The starting design is a helical minibinder of 84 residues that rests its second and third helices against an acyl carrier protein from Bacteroidota.

Target: MKEELLYKIAEILEEDEITIEDELNGFDEWDSLTGLSIIALVDSEYNKTLSNEQIKQFVTVGDLVAFILE

Starting design: IERQIRELQGRIRAAIPGFSDPRHRQILSALLDHFAETVRQVRRRYAGSPGAELRRQLEYAVRRHERALASMVPRFTAKAIRNQ

This is the structural model for those sequences.
């Protein structure tokens, strides 16, 4: 569910709460390392392949969530 | 700090052959490469800084990569078990 996914992304970013309107570049911890952690999450728990190039295209948390849940 | 760096590199490297899925191995290899590059960049950037500041930055890099490894391995392990 969307709430569960937001929780896991927030954990990776070391944030208490996040919203779909939040810009990814606004988080201190958003970088290539946390991108790799997101790739691992999506592969193992959502059975999708997310590339580094796709991660670079996302602007908001909502962009990321829409991709993962589609 | 140097011991912690060597130990983490060893832990990541040792985890790779435990997974038969090439995607999981590729992700862990990327983590290992990223850690090595991060350590090099921190040493370069803080070469003229006080030793305590350099050590603090290296410890931060170690903590971040340990956290990533600790997240990835259980996730990949659970998926590998399901695929058996």
């Amino acid at each position: 569910m969307k709430e569960e996914l937001l929780y896991k992304i927030a954990e990776i970013l070391e944030e208490d709460e996040i919203t779909i309107e939040d810009e990814l570049n606004g988080f201190d911890e958003w970088d290539s390392l946390t991108g790799l952690s997101i790739i691992a999450l999506v592969d193992s728990e959502y059975n999708k392949t997310l590339s580094n190039e796709q991660i670079k295209q996302f602007v908001t948390v909502g962009d990321l969530v829409a991709f993962i849940l589609e | 700090i140097e011991r912690q760096i060597r130990e983490l590199q060893g832990r990541i490297r040792a985890a790779i052959p435990g997974f038969s899925d090439p995607r999981h191995r590729q992700i862990l290899s990327a983590l290992l490469d990223h850690f090595a590059e991060t350590v090099r960049q921190v040493r370069r950037r803080y070469a003229g800084s006080p030793g305590a500041e350099l050590r603090r930055q290296l410890e931060y890099a170690v903590r971040r990569h340990e956290r990533a490894l600790a997240s990835m391995v259980p996730r990949f392990t659970a998926k590998a078990i399901r695929n058996q």

In the middle of the interface, binder residues Ile27, Ala30, Ala68, Met72 and Phe76 cover a hydrophobic strip formed by target Leu33, Leu36, Ile39 and Ala40. On either side, basic binder side chains meet the target's acidic ones. All structures and effects on binding described here come from computation, not experiment. Below, residues belong to the binder unless marked as the target's.

## Variant 1: Ser71 to Tyr, Arg75 to Leu

On the third helix, Ser71 has no steady partner, while Arg75 touches target Leu41 and forms a salt bridge with target Glu45. Changing both is predicted to strengthen binding, and this becomes the best design so far. Tyr71 reaches target Ile12, Ser37 and Leu41, and Leu75 lies against target Ala40, Ser44 and Glu45. The added buried surface probably outweighs the lost salt bridge.

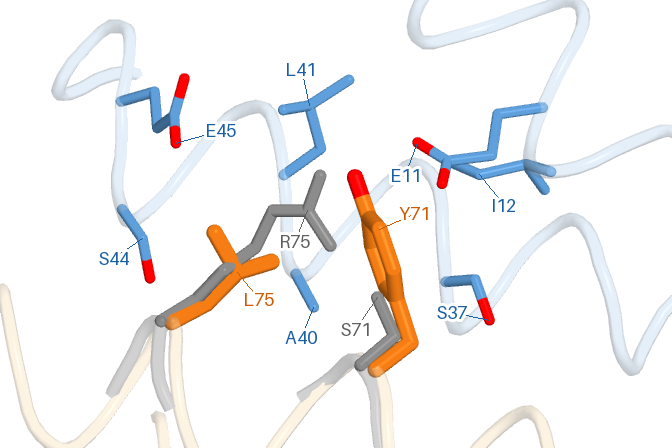
Ser71 to Tyr and Arg75 to Leu, with old side chains gray, new ones orange, and target residues including Ile12, Leu41 and Glu45 blue. Only one of the repeated predictions is pictured each time, with dashes for its possible hydrogen bonds; a bond that most other predictions lack is treated as absent in the text.

## Variant 2: Arg64 to Tyr, Arg67 to Trp

Arg64 forms salt bridges with target Glu29 and Asp31, Arg67 forms one with target Glu14, and both hydrogen-bond to the target's backbone. The aromatic replacements are predicted to destabilize the complex and are dropped. Tyr64 only grazes the target, Trp67 leans on target Ile12, and nearby Tyr60 loses its hydrogen bond. Neutral rings seem a poor substitute for positive charge beside these acidic loops.

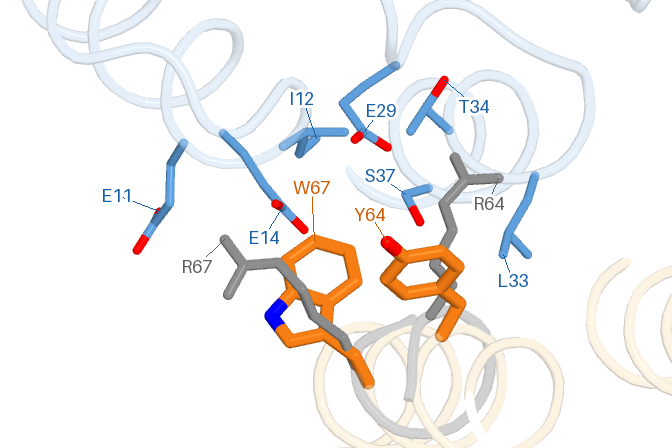
Arg64 to Tyr and Arg67 to Trp, beside target Ile12, Glu14 and Glu29.

## Variant 3: His65 to Tyr, Met72 to Phe

His65 touches target Leu33, and Met72 touches target Leu36. Enlarging both is predicted to weaken binding, so neither change stays. Tyr65 keeps its partner and Phe72 adds target Ser37 and Ala40, but His34 on the second helix loses target Ser32 and Leu33. Extra bulk in the middle may disturb the neighboring helix's fit.

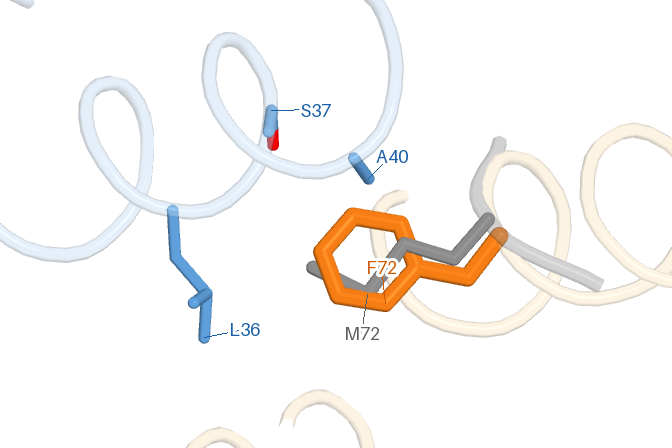
Met72 to Phe, with target Leu36, Ser37 and Ala40.

## Variant 4: Tyr60 to Phe, Leu75 to Lys

Tyr60 hydrogen-bonds to target Glu29, and Leu75 covers target Ala40, Ser44 and Glu45. This pair of changes is predicted to be damaging and is set aside. Lacking the hydroxyl, Phe60 loses its hold, while Lys75 touches target Leu41 and pairs with target Glu45. The restored salt bridge apparently cannot repay the lost hydrogen bond and leucine packing.

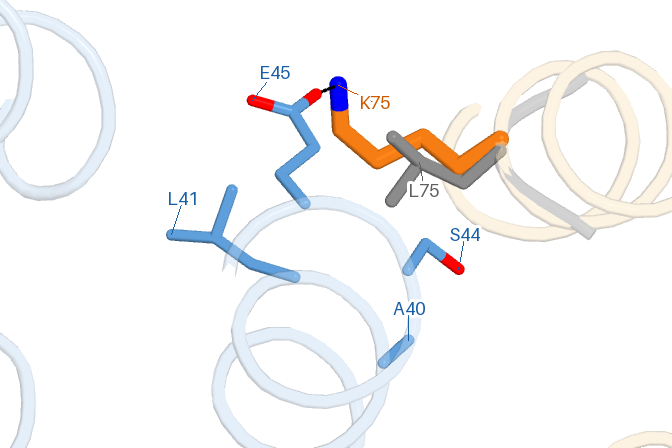
Leu75 to Lys, near target Ala40, Leu41 and Glu45.

## Variant 5: His34 to Asn, Pro74 to Ala

His34 hydrogen-bonds to target Ser32 and touches target Leu33, whereas Pro74, in the third helix, has no steady target contact. The variant is predicted to stabilize the complex, and both changes join the best design so far. Asn34 keeps the hydrogen bond and now touches target Leu36, while Ala74 stays off the interface. The smaller amide may fit better, or removing proline may steady the helix.

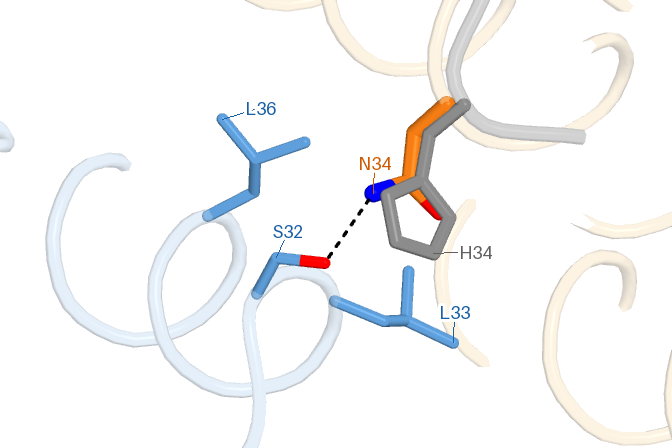
His34 to Asn, with target Ser32, Leu33 and Leu36.

## Variant 6: Arg64 to Lys, Arg82 to Lys

Arg64 and Arg82 hydrogen-bond to the backbones of target Glu29 and Ser44, respectively. Lysine at both sites is predicted to weaken binding, so the arginines remain. Lys64 preserves the salt bridges to target Glu29 and Asp31 but loses the backbone bond, and Lys82 disengages. Charge alone seems insufficient without arginine's longer reach and additional hydrogen-bond donors.

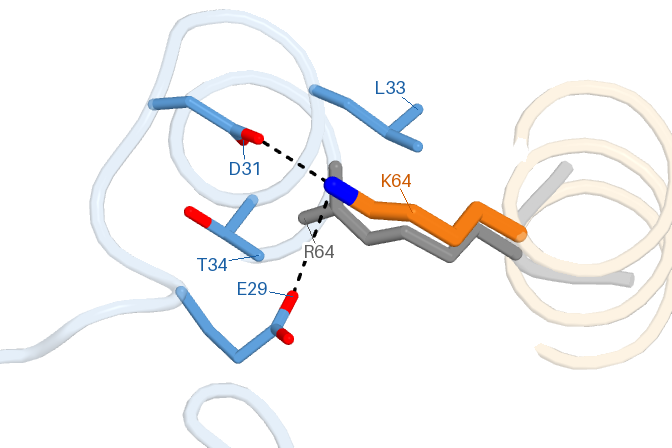
Arg64 to Lys, beside target Glu29, Asp31 and Leu33.

## Variant 7: Leu31 to Tyr, Phe76 to Leu

Leu31, on the second helix, brushes target Leu33 and Leu36, and Phe76 sits against target Ala40. The changes are predicted to destabilize the complex severely and are discarded. Tyr31 settles on target Leu33 and Leu76 still meets target Ala40, but Ala30 loses target Leu36. Contacts also form elsewhere, so they do not readily explain so large an effect.

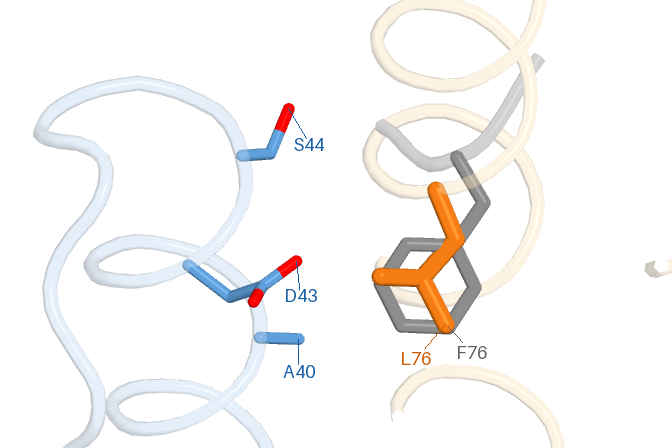
Phe76 to Leu, near target Ala40, Asp43 and Ser44.

## Variant 8: Gln26 to Glu, Tyr60 to Arg

Gln26 has no lasting target contact, and Tyr60 hydrogen-bonds to target Glu29. Predicted binding is essentially unchanged, and the best design so far stands. Glu26 finds no partner, while Arg60 forms a salt bridge with the same glutamate, perhaps trading one polar contact for another of similar worth.

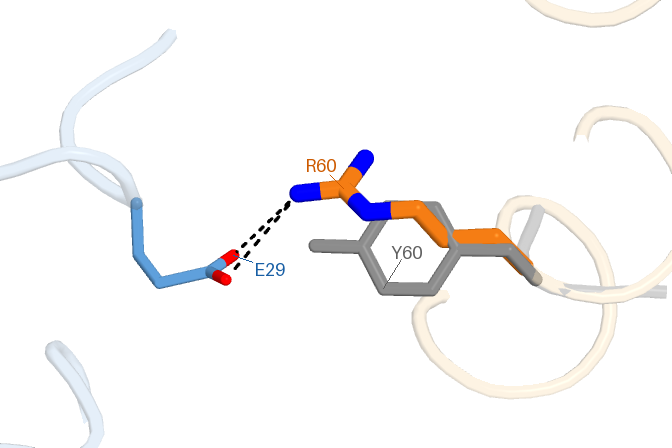
Tyr60 to Arg, with target Glu29.

## Variant 9: Asn34 to Gln, Leu75 to Ser

Asn34 hydrogen-bonds to target Ser32, and Leu75 nestles among target Ala40, Leu41, Ser44 and Glu45. The combination is predicted to be highly damaging and is not kept. Both new side chains only skim the target, and Tyr71 shifts from target Ile12 and Ser37 to target Leu41. Glutamine is probably too long to place the hydrogen bond, and serine too small to fill leucine's space.

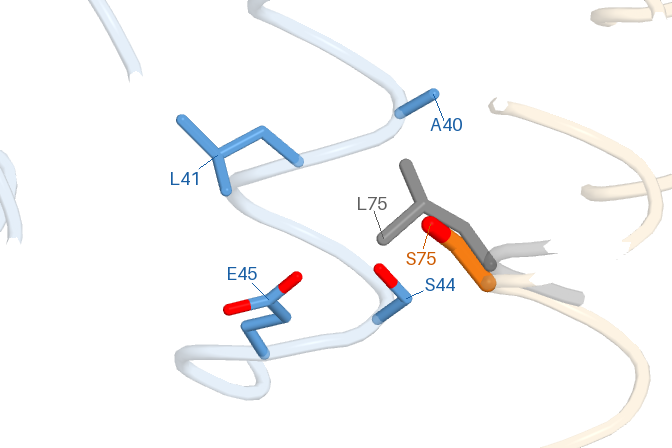
Leu75 to Ser, with target Ala40, Leu41, Ser44 and Glu45.

## Variant 10: Met72 to Lys, Lys79 to Leu

Met72 touches target Leu36, while Lys79 forms a salt bridge with target Asp43 and hydrogen-bonds to its backbone and to target Asn47. Binding is predicted to weaken sharply, and both changes are dropped. Lys72 hydrogen-bonds to target Ser37 but brings charge onto the hydrophobic strip. Leu79 touches only target Ser44, and Arg23 and Arg82 lose their backbone bonds. Burying a charge and stripping polar contacts could both be costly.

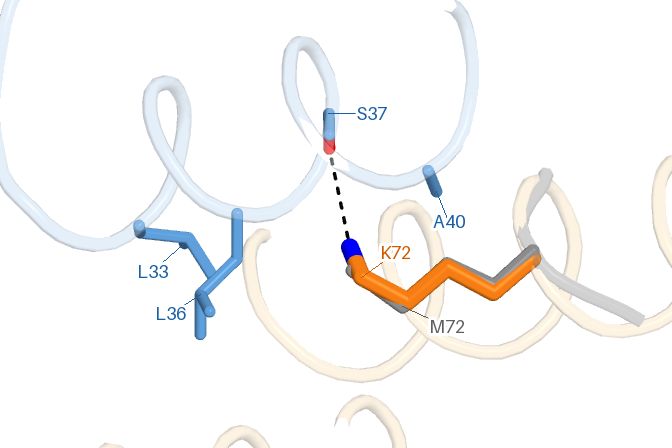
Met72 to Lys, beside target Leu36, Ser37 and Ala40.

## Variant 11: Arg23 to Trp, Asn34 to Leu

On the second helix, Arg23 hydrogen-bonds to the backbone of target Leu50, and Asn34 bonds to target Ser32. These changes are predicted to be tolerated, without gain, and are not carried forward. Trp23 spreads over target Ile39, Asp43 and Thr49, and Leu34 meets target Ser32 and Leu33. New packing plausibly offsets the lost hydrogen bonds.

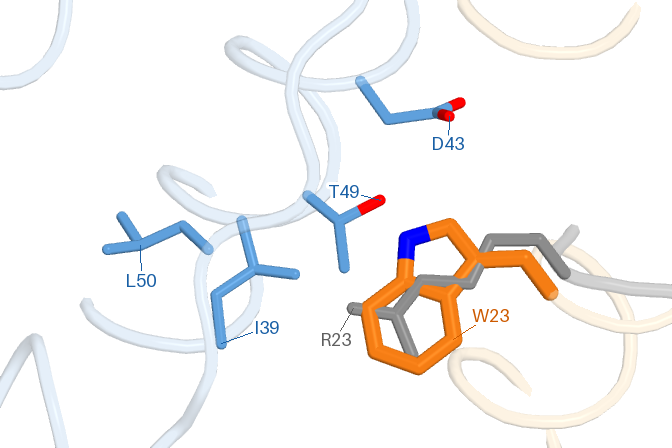
Arg23 to Trp, near target Ile39, Asp43, Thr49 and Leu50.

## Variant 12: His24 to Ser, Tyr60 to Arg

His24 hydrogen-bonds to target Asp43, and Tyr60 to target Glu29. Together the changes are predicted to be advantageous, giving a new best design so far. Arg60 forms a salt bridge with target Glu29, and Ser24 has no steady contact. Ile27 now reaches target Asp43 and the Leu75 backbone bonds to target Ser44, although Lys79 loses its hydrogen bonds and Asp21 nears the like-charged target Asp43. Since Arg60 brings no gain alongside Glu26, the smaller Ser24 may help the interface resettle, but neither change is tested alone.

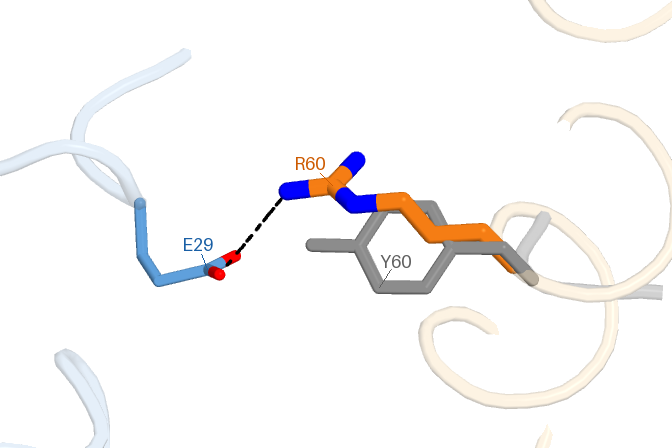
Tyr60 to Arg, beside target Glu29.

## Variant 13: Arg44 to Glu, Ser49 to Ala

Neither Arg44, on the second helix, nor Ser49, in a loop, steadily touches the target. The variant is predicted to leave binding about the same and is not adopted. The new side chains also lie away from the interface, which likely explains why even a charge reversal matters little.

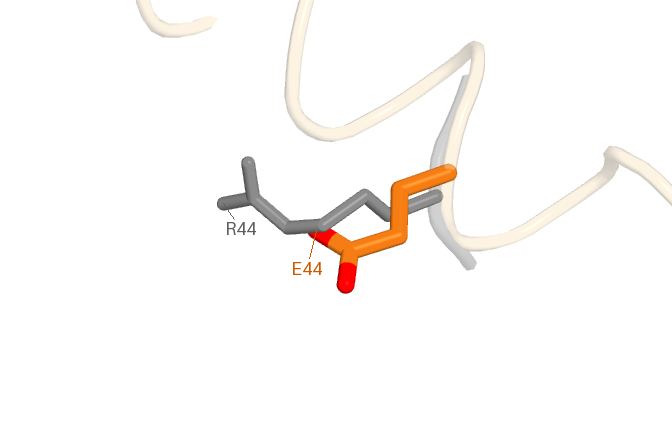
Arg44 to Glu, with no target residue close enough to draw.

## Variant 14: Leu75 to Ala, Phe76 to Leu

Both residues touch target Ala40, and Leu75 also covers target Leu41, Ser44 and Glu45. Shrinking them is predicted to destabilize the complex, so the originals stay. Ala75 and Leu76 make only glancing contact, and Arg82 loses a hydrogen bond to target Ser44. The smaller side chains probably leave this part of the target helix poorly covered.

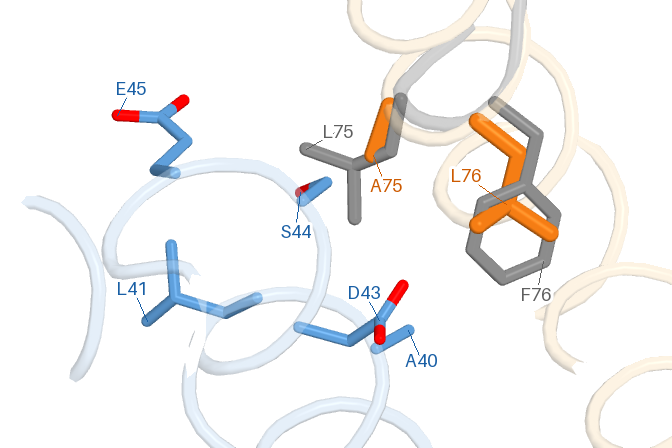
Leu75 to Ala and Phe76 to Leu, with target Ala40, Asp43 and Ser44.

## Variant 15: Arg64 to Ser, Lys79 to Val

Arg64 pairs with target Glu29 and Asp31, and Lys79 with target Asp43. Removing both charges is predicted to weaken binding greatly, and the variant is discarded. Ser64 hardly reaches target Leu33, and Val79 retains only target Ser44. Arg23 picks up a salt bridge to target Asp43, but this seemingly cannot replace anchors at both ends of the interface.

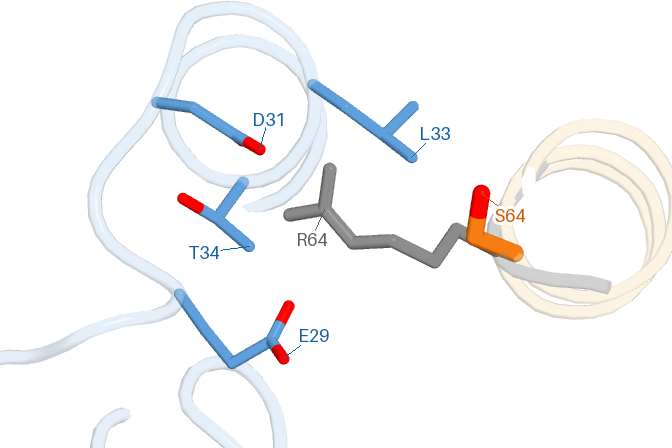
Arg64 to Ser, near target Glu29, Asp31 and Leu33.

## Variant 16: Asn34 to Lys, Lys79 to Thr

Asn34 contacts target Ser32 and Leu36, while Lys79 holds target Asp43. The pair of changes is predicted to be severely damaging and is left behind. Lys34 keeps the hydrogen bond but lies against target Leu33 and Leu36. Thr79 forms no salt bridge, and both Leu75 and Arg82 lose a hydrogen bond to target Ser44. Loosening that end is one likely cause, and charge beside the leucines another.

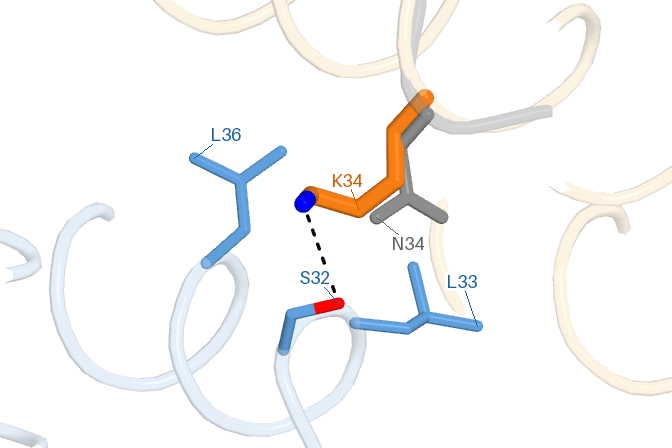
Asn34 to Lys, with target Ser32, Leu33 and Leu36.

## Variant 17: His65 to Trp, Tyr71 to Leu

His65 touches target Leu33, and Tyr71 spans target Ile12 and Ser37. These replacements are predicted to weaken binding and are not kept. Trp65 holds the same partner, Leu71 reaches only target Ile12, and target Leu36 exchanges Asn34 for Ile27 and Leu31. Leucine may cover too little surface, or tryptophan may crowd its neighbors.

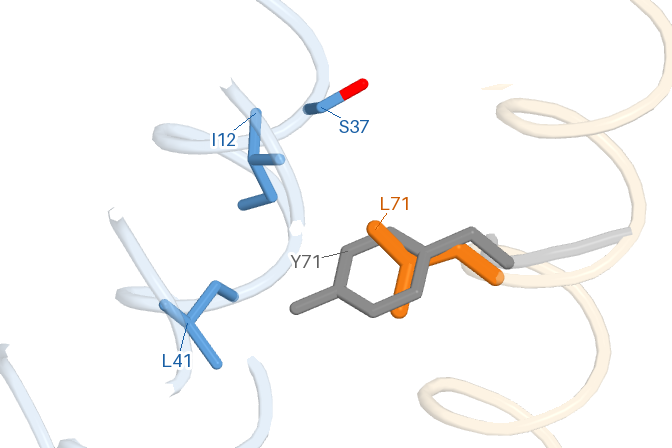
Tyr71 to Leu, beside target Ile12, Ser37 and Leu41.

## The final design and what the target wants

The best design overall is variant 12, which carries Ser24, Asn34, Arg60, Tyr71, Ala74 and Leu75. It is predicted to bind far more strongly than the starting design, with a confidently modelled interface.

Final design: IERQIRELQGRIRAAIPGFSDPRSRQILSALLDNFAETVRQVRRRYAGSPGAELRRQLERAVRRHERALAYMVALFTAKAIRNQ

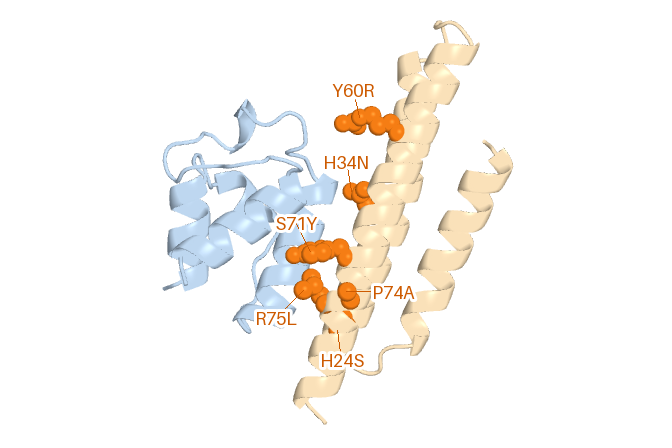
The final complex, with the target pale blue, the binder pale orange, and side chains that differ from the start as orange spheres.

The predictions favor a largely hydrophobic center flanked by positive charge. In the center, they favor flexible Met72 on target Leu36, aromatic Phe76 on target Ala40, a broad Tyr71 across target Ile12 and Ser37, and a leucine-sized nonpolar side chain at position 75. Position 34 suits a compact asparagine bonded to target Ser32, though leucine is tolerated alongside Trp23.

At the flanks, they favor Arg64 and Arg67 facing the target's acidic loops, Lys79 at target Asp43, and Arg82 at target Ser44. Position 60 accepts tyrosine or arginine, either of which engages target Glu29.

They disfavor removing those charged anchors, swapping the backbone-bonding arginines for lysine, shrinking positions 71, 75 or 76, and putting lysine or larger rings over target Leu33 and Leu36. Because every change comes with a partner, the firmest lessons are those that recur: keep Arg64, Leu75 and Lys79.